Biochemist: Which surface of the target, an HNH endonuclease, does this 77-residue minibinder cover?

The target sequence is: MGKKMSKRRQAIFDKSNGVCWYCGDPLANVRWHEDHFFPIRRNGDGTCMSPELDVEENKVPSCAPCNKLKSSLPLEIFRDYIYNFIDSLNKYTNQYKFAKRYGQLQENRHPVVFWFEKNKKKVVIPGVNDGSENEANDSVESSNPA

The starting binder is: NSAIKAMIKYLEEQAEEFTKDLKFEYKQEVKEADNDEDKKQAKKDSKAEIKEDKKEFMQFMKDKLKRMKEKQEKREQ

Folding the sequences together gives this model.
Amino acid sequence: MGKKMSKRRQAIFDKSNGVCWYCGDPLANVRWHEDHFFPIRRNGDGTCMSPELDVEENKVPSCAPCNKLKSSLPLEIFRDYIYNFIDSLNKYTNQYKFAKRYGQLQENRHPVVFWFEKNKKKVVIPGVNDGSENEANDSVESSNPA
Amino acid sequence: NSAIKAMIKYLEEQAEEFTKDLKFEYKQEVKEADNDEDKKQAKKDSKAEIKEDKKEFMQFMKDKLKRMKEKQEKREQ
Repeated sequence: MGKKMSKRRQAIFDKSNGVCWYCGDPLANVRWHEDHFFPIRRNGDGTCMSPELDVEENKVPSCAPCNKLKSSLPLEIFRDYIYNFIDSLNKYTNQYKFAKRYGQLQENRHPVVFWFEKNKKKVVIPGVNDGSENEANDSVESSNPA
Repeated sequence: NSAIKAMIKYLEEQAEEFTKDLKFEYKQEVKEADNDEDKKQAKKDSKAEIKEDKKEFMQFMKDKLKRMKEKQEKREQ
């Protein structure tokens, strides 16, 4: 049985009306996580190295798979990983290869667009980004040519 | 080589940060639970969930490292 949500946790859930911020899957009756949209780092004692980001405004609801895959990685690294899954399937997964070979599926290689982008949602942290962007400041990995 | 070693270190650090975040989230849920039975269940769920989450995260990292090593090997040929 699922647990009752605190008012604080319910407010995060409601930011997306109960769907994953990234993939859009329904979160009712499943384990979901409070993902820090702009990544943070914690010290061993639980304090945050970026206290201005350790706020409820920086938390979005995420399904367990998206939370694990994104972790504290930059958003563009998370996007890149998803984009490249088809390559991994073609290389390592015989069931996938045969399904494709015999026309039981087709690949659609598109840019990865997250639920929050499709729905024009923003993470606004007053005094930090004031709603100007959903992107973190330029990360080294986001700006590197591949 | 040095690029692969740097990536391994980076991924290990990301796994540690992921685990710290999960533990912090579950601590808040335990603190907010209404009674001792719910606290006990939340702690139990936390332990099981963290173990499974780390396993899945490590598999994603392993796949990424394998792809990186294969690209490096092709360039050396």

Structural biologist: Its two helices cover a largely basic surface. The first reaches target R8, R9, H33 and the loop around R42, while the second lies against target K68, L69 and Y81. All the structures and binding changes we discuss are computational predictions, not observations.

Biochemist: The start is our working design. What does E25T+E29W do to the binder?

Structural biologist: Both first-helix glutamates form salt bridges with target R9 and R31, and E25 also hydrogen-bonds to target H33 and the E34 backbone. The candidate ranks worse and has no reliable placement. Removing two acids from a basic patch probably hurts.

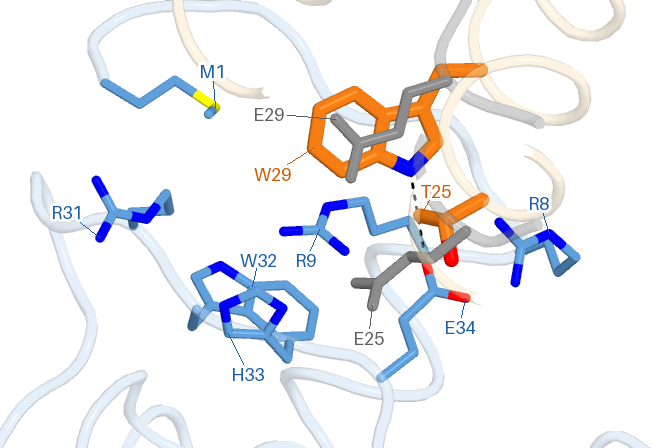
E25T and E29W near target R9, R31 and H33, with old side chains gray, new ones orange and target residues blue. Throughout, dashed lines are the polar contacts of just the one model drawn; the text counts only contacts that most of the models share.

Biochemist: And F18G+D21E+E25G+E32P?

Structural biologist: Besides E25, this alters F18, which rests on target N67 and K68; D21, which bonds to target H36 and R42; and E32, which engages target S6 and R8. Predicted binding is greatly reduced, leaving no dependable pose. Glycine and proline may destabilize the helix as well as remove contacts.

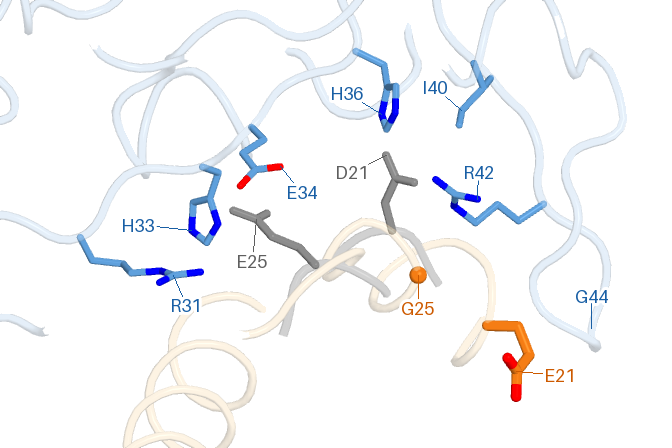
E25G and D21E, overlaid on the earlier pose, near target H33, H36 and R42.

Biochemist: What about E17N+D53E?

Structural biologist: E17 touches target R41 and the R42 backbone, and D53 pairs with target K68. This ranks better and becomes the working design. N17 keeps those contacts and adds hydrogen bonds to target S72 and the I40 backbone, while the longer E53 reaches target H33. Either replacement could account for the gain.

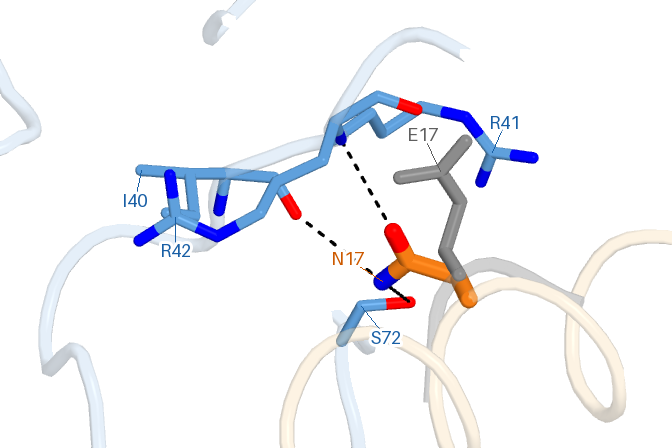
E17N beside target I40, R41, R42 and S72.

Biochemist: How does L22Q fare?

Structural biologist: L22 only grazes target H33. With glutamine, the design is less likely to bind, by the model. Q22 hydrogen-bonds to the backbone of target K68, but in a different pose, so leucine may help maintain the original arrangement.

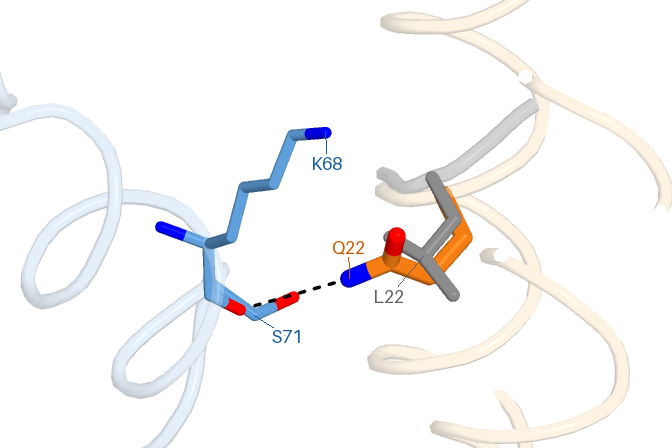
L22Q near target K68 and S71, with the old binder overlaid on the new pose.

Biochemist: What happens with E25D+E32F?

Structural biologist: E25 bonds to target R9, R31, H33 and E34, and E32 to target S6 and R8. The candidate ranks far worse, and its position is uncertain. Aspartate may be too short for that network, and phenylalanine cannot form a salt bridge.

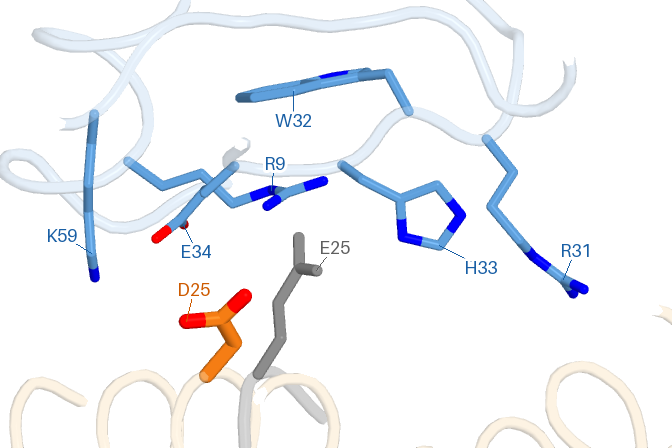
E25D among target R9, R31, H33 and E34.

Biochemist: And N17S+E29D+E49L+E53D?

Structural biologist: N17 bonds to target I40, R42 and S72, and E29 to target K3, R9 and R31. E49 skims target R31, while E53 meets target H33 and K68. Predicted binding is reduced. S17 loses target S72, D29 switches to target R8, and L49 and D53 contact target R31. Shorter side chains seem to miss their former partners.

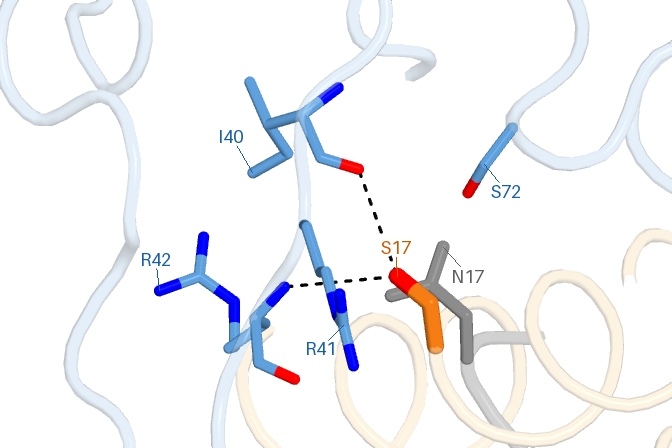
N17S beside target I40, R41, R42 and S72.

Biochemist: What does F60V do alone?

Structural biologist: F60, on the second helix, sits against target L69. Predicted binding is improved, so V60 joins the working design. Valine only brushes target K68 and L69, so the contacts don't explain the gain. Perhaps a smaller side chain lets the helix settle more comfortably.

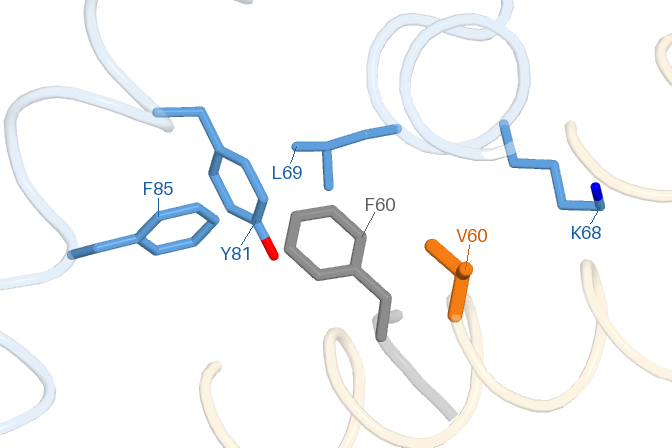
F60V near target K68, L69, Y81 and F85.

Biochemist: Further along that helix, what about R67Y+K71L?

Structural biologist: R67 hydrogen-bonds to target Y81 and leans on target F85, while K71 hardly reaches target Y92. The ranking is about the same, and neither is kept. Y67 bonds to target D80 and lies against target Y81 and N84, while L71 contributes little contact. It looks like an even trade.

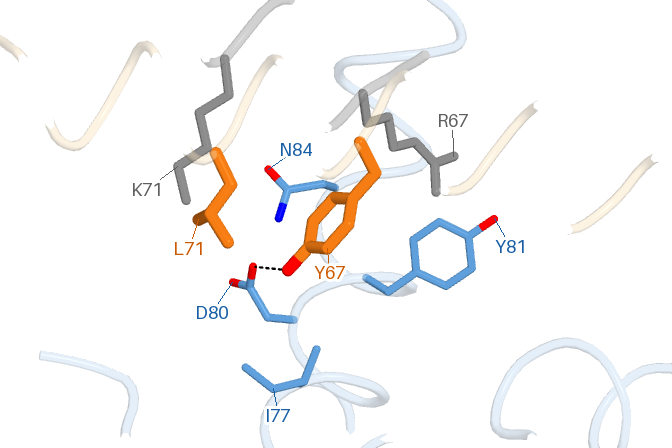
R67Y and K71L near target D80, Y81 and N84, with the old binder overlaid on the new pose.

Biochemist: And E56D+K64L?

Structural biologist: Binder E56 forms salt bridges with target R31 and K68, and K64 rests on target Y81. By the model, this candidate is far less likely to bind. D56 still touches target K68 and L64 target Y81, but both bridges disappear, as does one from E53 to target R31. The acid's shorter reach is a plausible cause, though losing the lysine may also matter.

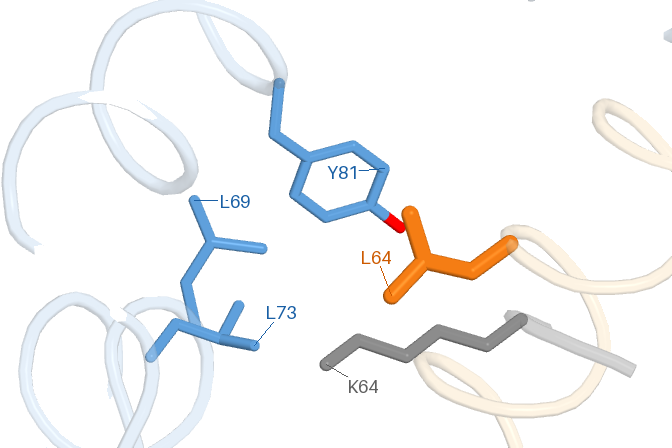
K64L beside target L69, L73 and Y81.

Biochemist: What comes of Q28R+D34S?

Structural biologist: Q28 lies against target R8, and D34, in the binder's loop, grazes target K4. Predicted binding is essentially unchanged, so the working design stays. R28 pairs with target E56 but approaches target R8 and K59, so attraction and repulsion may cancel. S34 has no lasting contact.

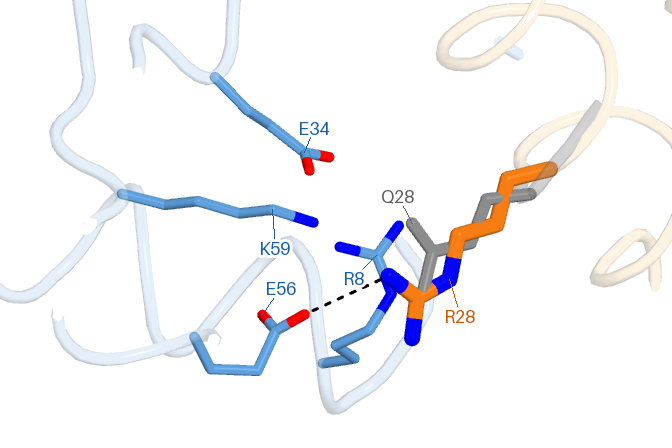
Q28R among target R8, E56 and K59.

Biochemist: Suppose it comes as D21N+F24A+Q28R+E29Q?

Structural biologist: D21 and F24 contact target R42, Q28 touches target R8, and E29 pairs with target K3 and R9. This ranks about level and is not adopted. N21 hydrogen-bonds to target R42, A24 still touches it, R28 behaves as before, and Q29 rests on target R9. Neutral amides apparently can stand in for these two acids.

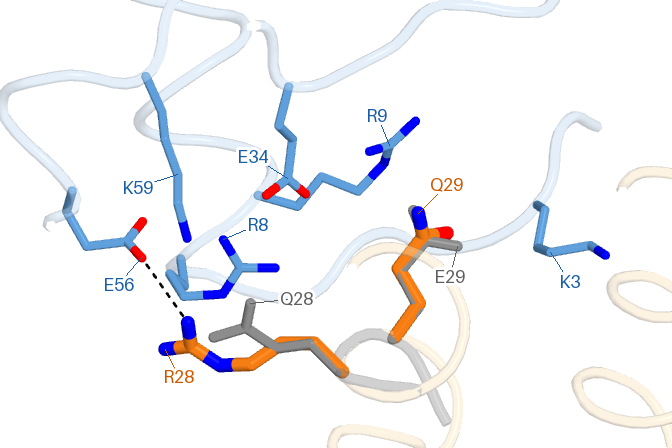
Q28R and E29Q near target R8, R9 and E56.

Biochemist: How about D21Y+L22M+Y26R+E56L?

Structural biologist: D21 pairs with target R42, L22 and Y26 lie by target H33, and binder E56 bridges target R31 and K68. Predicted binding falls sharply, with no trustworthy pose. Removing two acids and adding an arginine probably suits this basic surface poorly.

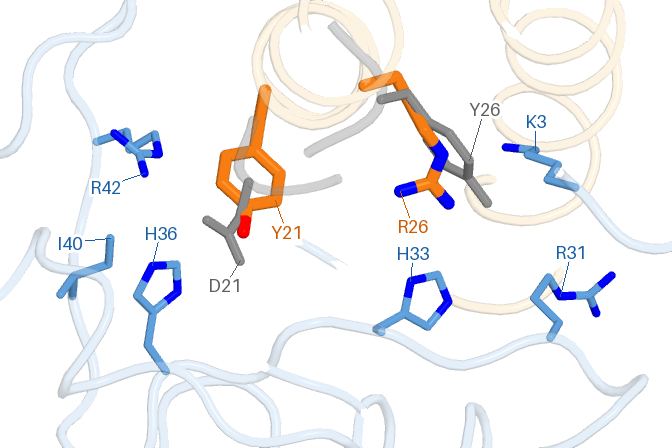
D21Y and Y26R, overlaid on the earlier pose, near target R31, H33 and R42.

Biochemist: And Q28E+E29D?

Structural biologist: Q28 touches target R8, and E29 pairs with target K3 and R9. The candidate ranks worse. E28 scarcely meets target R8, and D29 trades its partners for that arginine. Where a negative charge sits seems to matter more than the total.

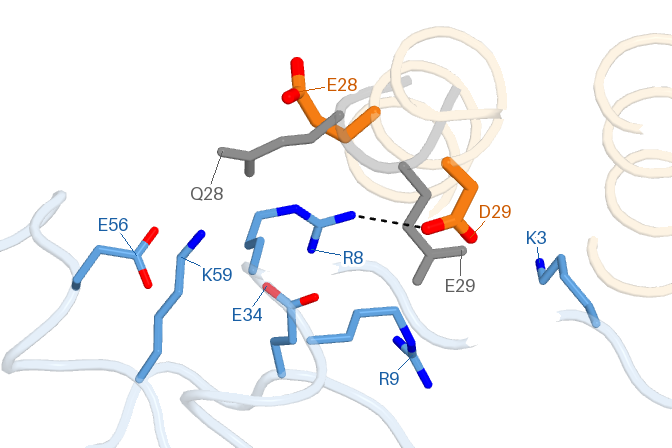
Q28E and E29D near target K3, R8 and R9.

Biochemist: What does F18T+D21Y give?

Structural biologist: F18 lies on target K68, and D21 pairs with target R42. The model finds binding much less likely and cannot place the binder reliably. Every candidate that shrinks F18 or enlarges D21 fares badly, suggesting lost packing or crowding, but neither change is isolated.

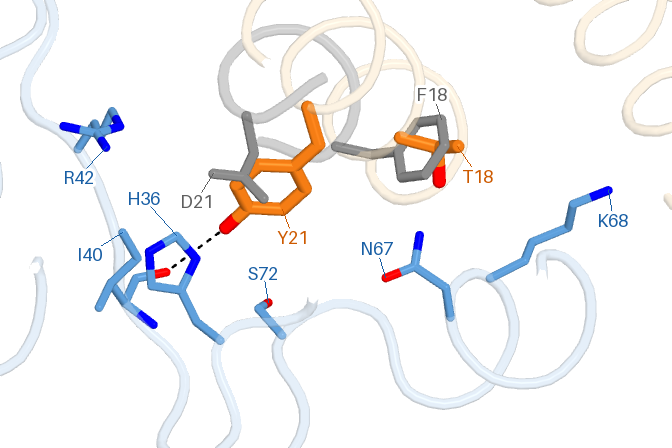
F18T and D21Y near target H36, R42, N67 and K68.

Biochemist: What about D63I+K69L?

Structural biologist: Neither second-helix residue has a steady target contact. The candidate ranks better and becomes the working design. I63 packs against target F85, L69 brushes target Y92, and binder V60 and K64 gain packing on target L69. Extending nonpolar contact toward the aromatic residues probably helps.

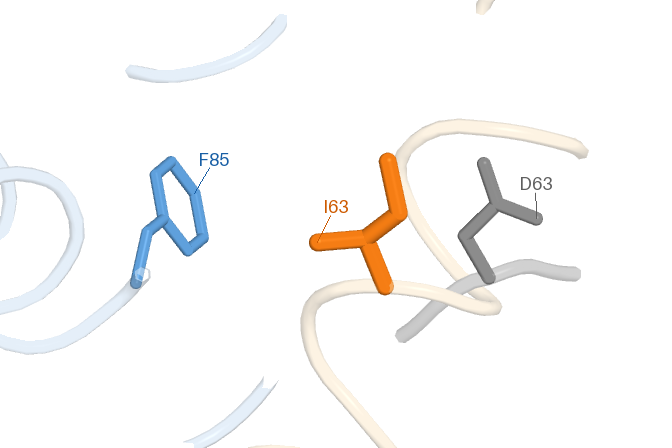
D63I beside target F85.

Biochemist: And M7F+K20L?

Structural biologist: M7 has no consistent partner, while K20 lies along target R42, N43 and G44. Predicted binding is about unchanged, and neither is carried forward. F7 reaches target S143 and L20 covers the same loop as before, suggesting that the lysine's charge matters little.

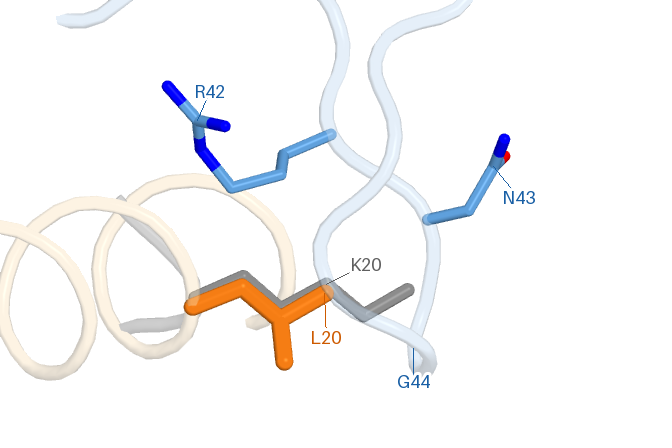
K20L along target R42, N43 and G44.

Biochemist: How does Q14M+Y26I+K64A+E73D compare?

Structural biologist: Q14 contacts target S71 and L73, Y26 touches target M1, and E73 pairs with target K91. K64 packs against target L69 and Y81 and hydrogen-bonds to target S71 and the L69 backbone. This ranks far worse. D73 keeps its bridge, but M14 loses its hydrogen bond, I26 loses contact, and A64 only skims target Y81. Both candidates lacking K64 do badly, which implicates it without proving the case.

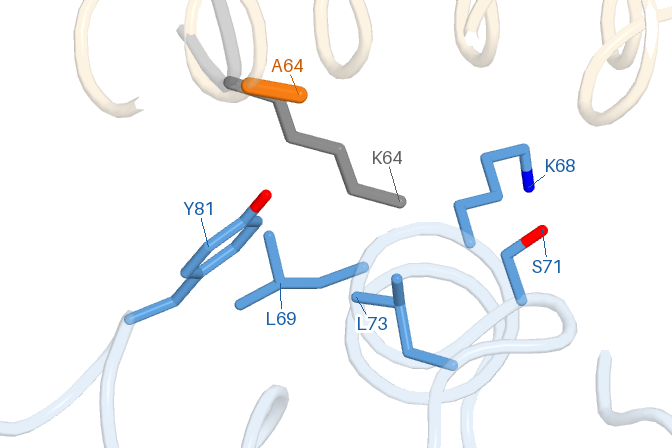
K64A near target L69, S71 and Y81.

Biochemist: And E29Q+F57L+R67H+E70V?

Structural biologist: E29 pairs with target R9 but lies near target E34. F57 covers target K68 and S71, R67 meets target Y81 and N84, and E70 bonds to target S88 beside the acidic target D87. Predicted binding is improved, and all four are kept. Q29, L57 and H67 retain much of the packing, while V70 nestles against target D87, S88, K91 and Y92. Relief of charge repulsion may contribute, though no replacement earns sole credit.

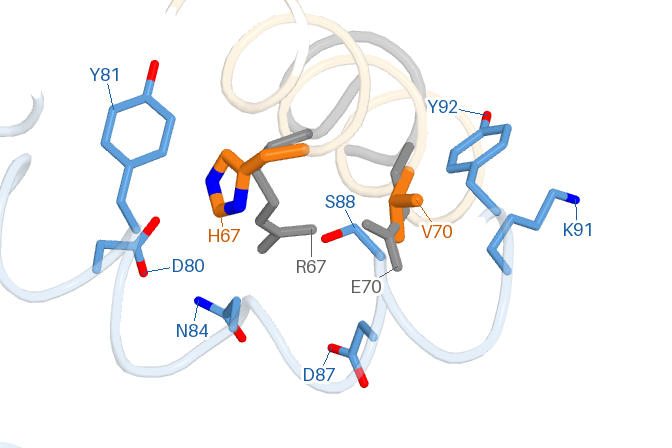
R67H and E70V near target Y81, N84, D87 and Y92.

Biochemist: Which design is best overall?

Structural biologist: That one, carrying E17N+E29Q+D53E+F57L+F60V+D63I+R67H+K69L+E70V. It ranks far better than the start, and its interface is predicted with confidence.

Its sequence is: NSAIKAMIKYLEEQAENFTKDLKFEYKQQVKEADNDEDKKQAKKDSKAEIKEEKKELMQVMKIKLKHMLVKQEKREQ

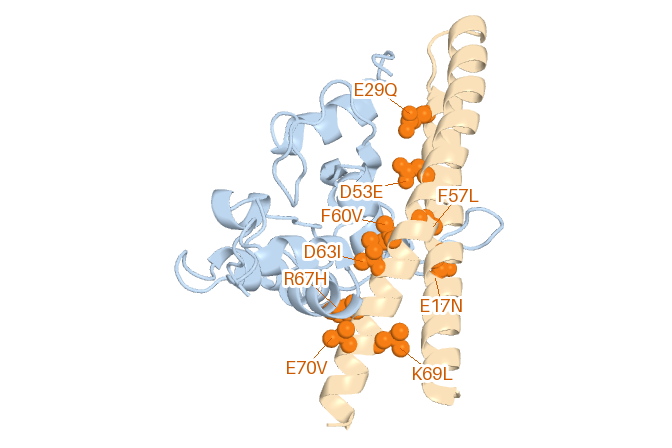
The final complex, with the target pale blue, the binder pale orange and side chains that differ from the start as orange spheres.

Biochemist: So what does this target want from a binder?

Structural biologist: The predictions favor well-placed acids against its basic surface: binder E25 at target R9 and H33, E32 at target R8, and E53 and E56 between target R31 and K68. Around the target's R42 loop they favor compact polar side chains, with asparagine at binder position 17 and aspartate or perhaps asparagine at 21. Binder F18 supplies packing on target N67 and K68.

On the second helix, they favor modest nonpolar side chains at 57, 60, 63 and 70, facing target K68, L69, F85 and Y92. They also favor lysine at 64, which can both pack and donate hydrogen bonds.

They disfavor shortening the glutamates at binder positions 25 and 56, aspartate at 29, bulk at 21, glutamine at 22, and glycine or proline in the first helix. Only L22Q and F60V appear alone, so the other preferences are inferred from combinations.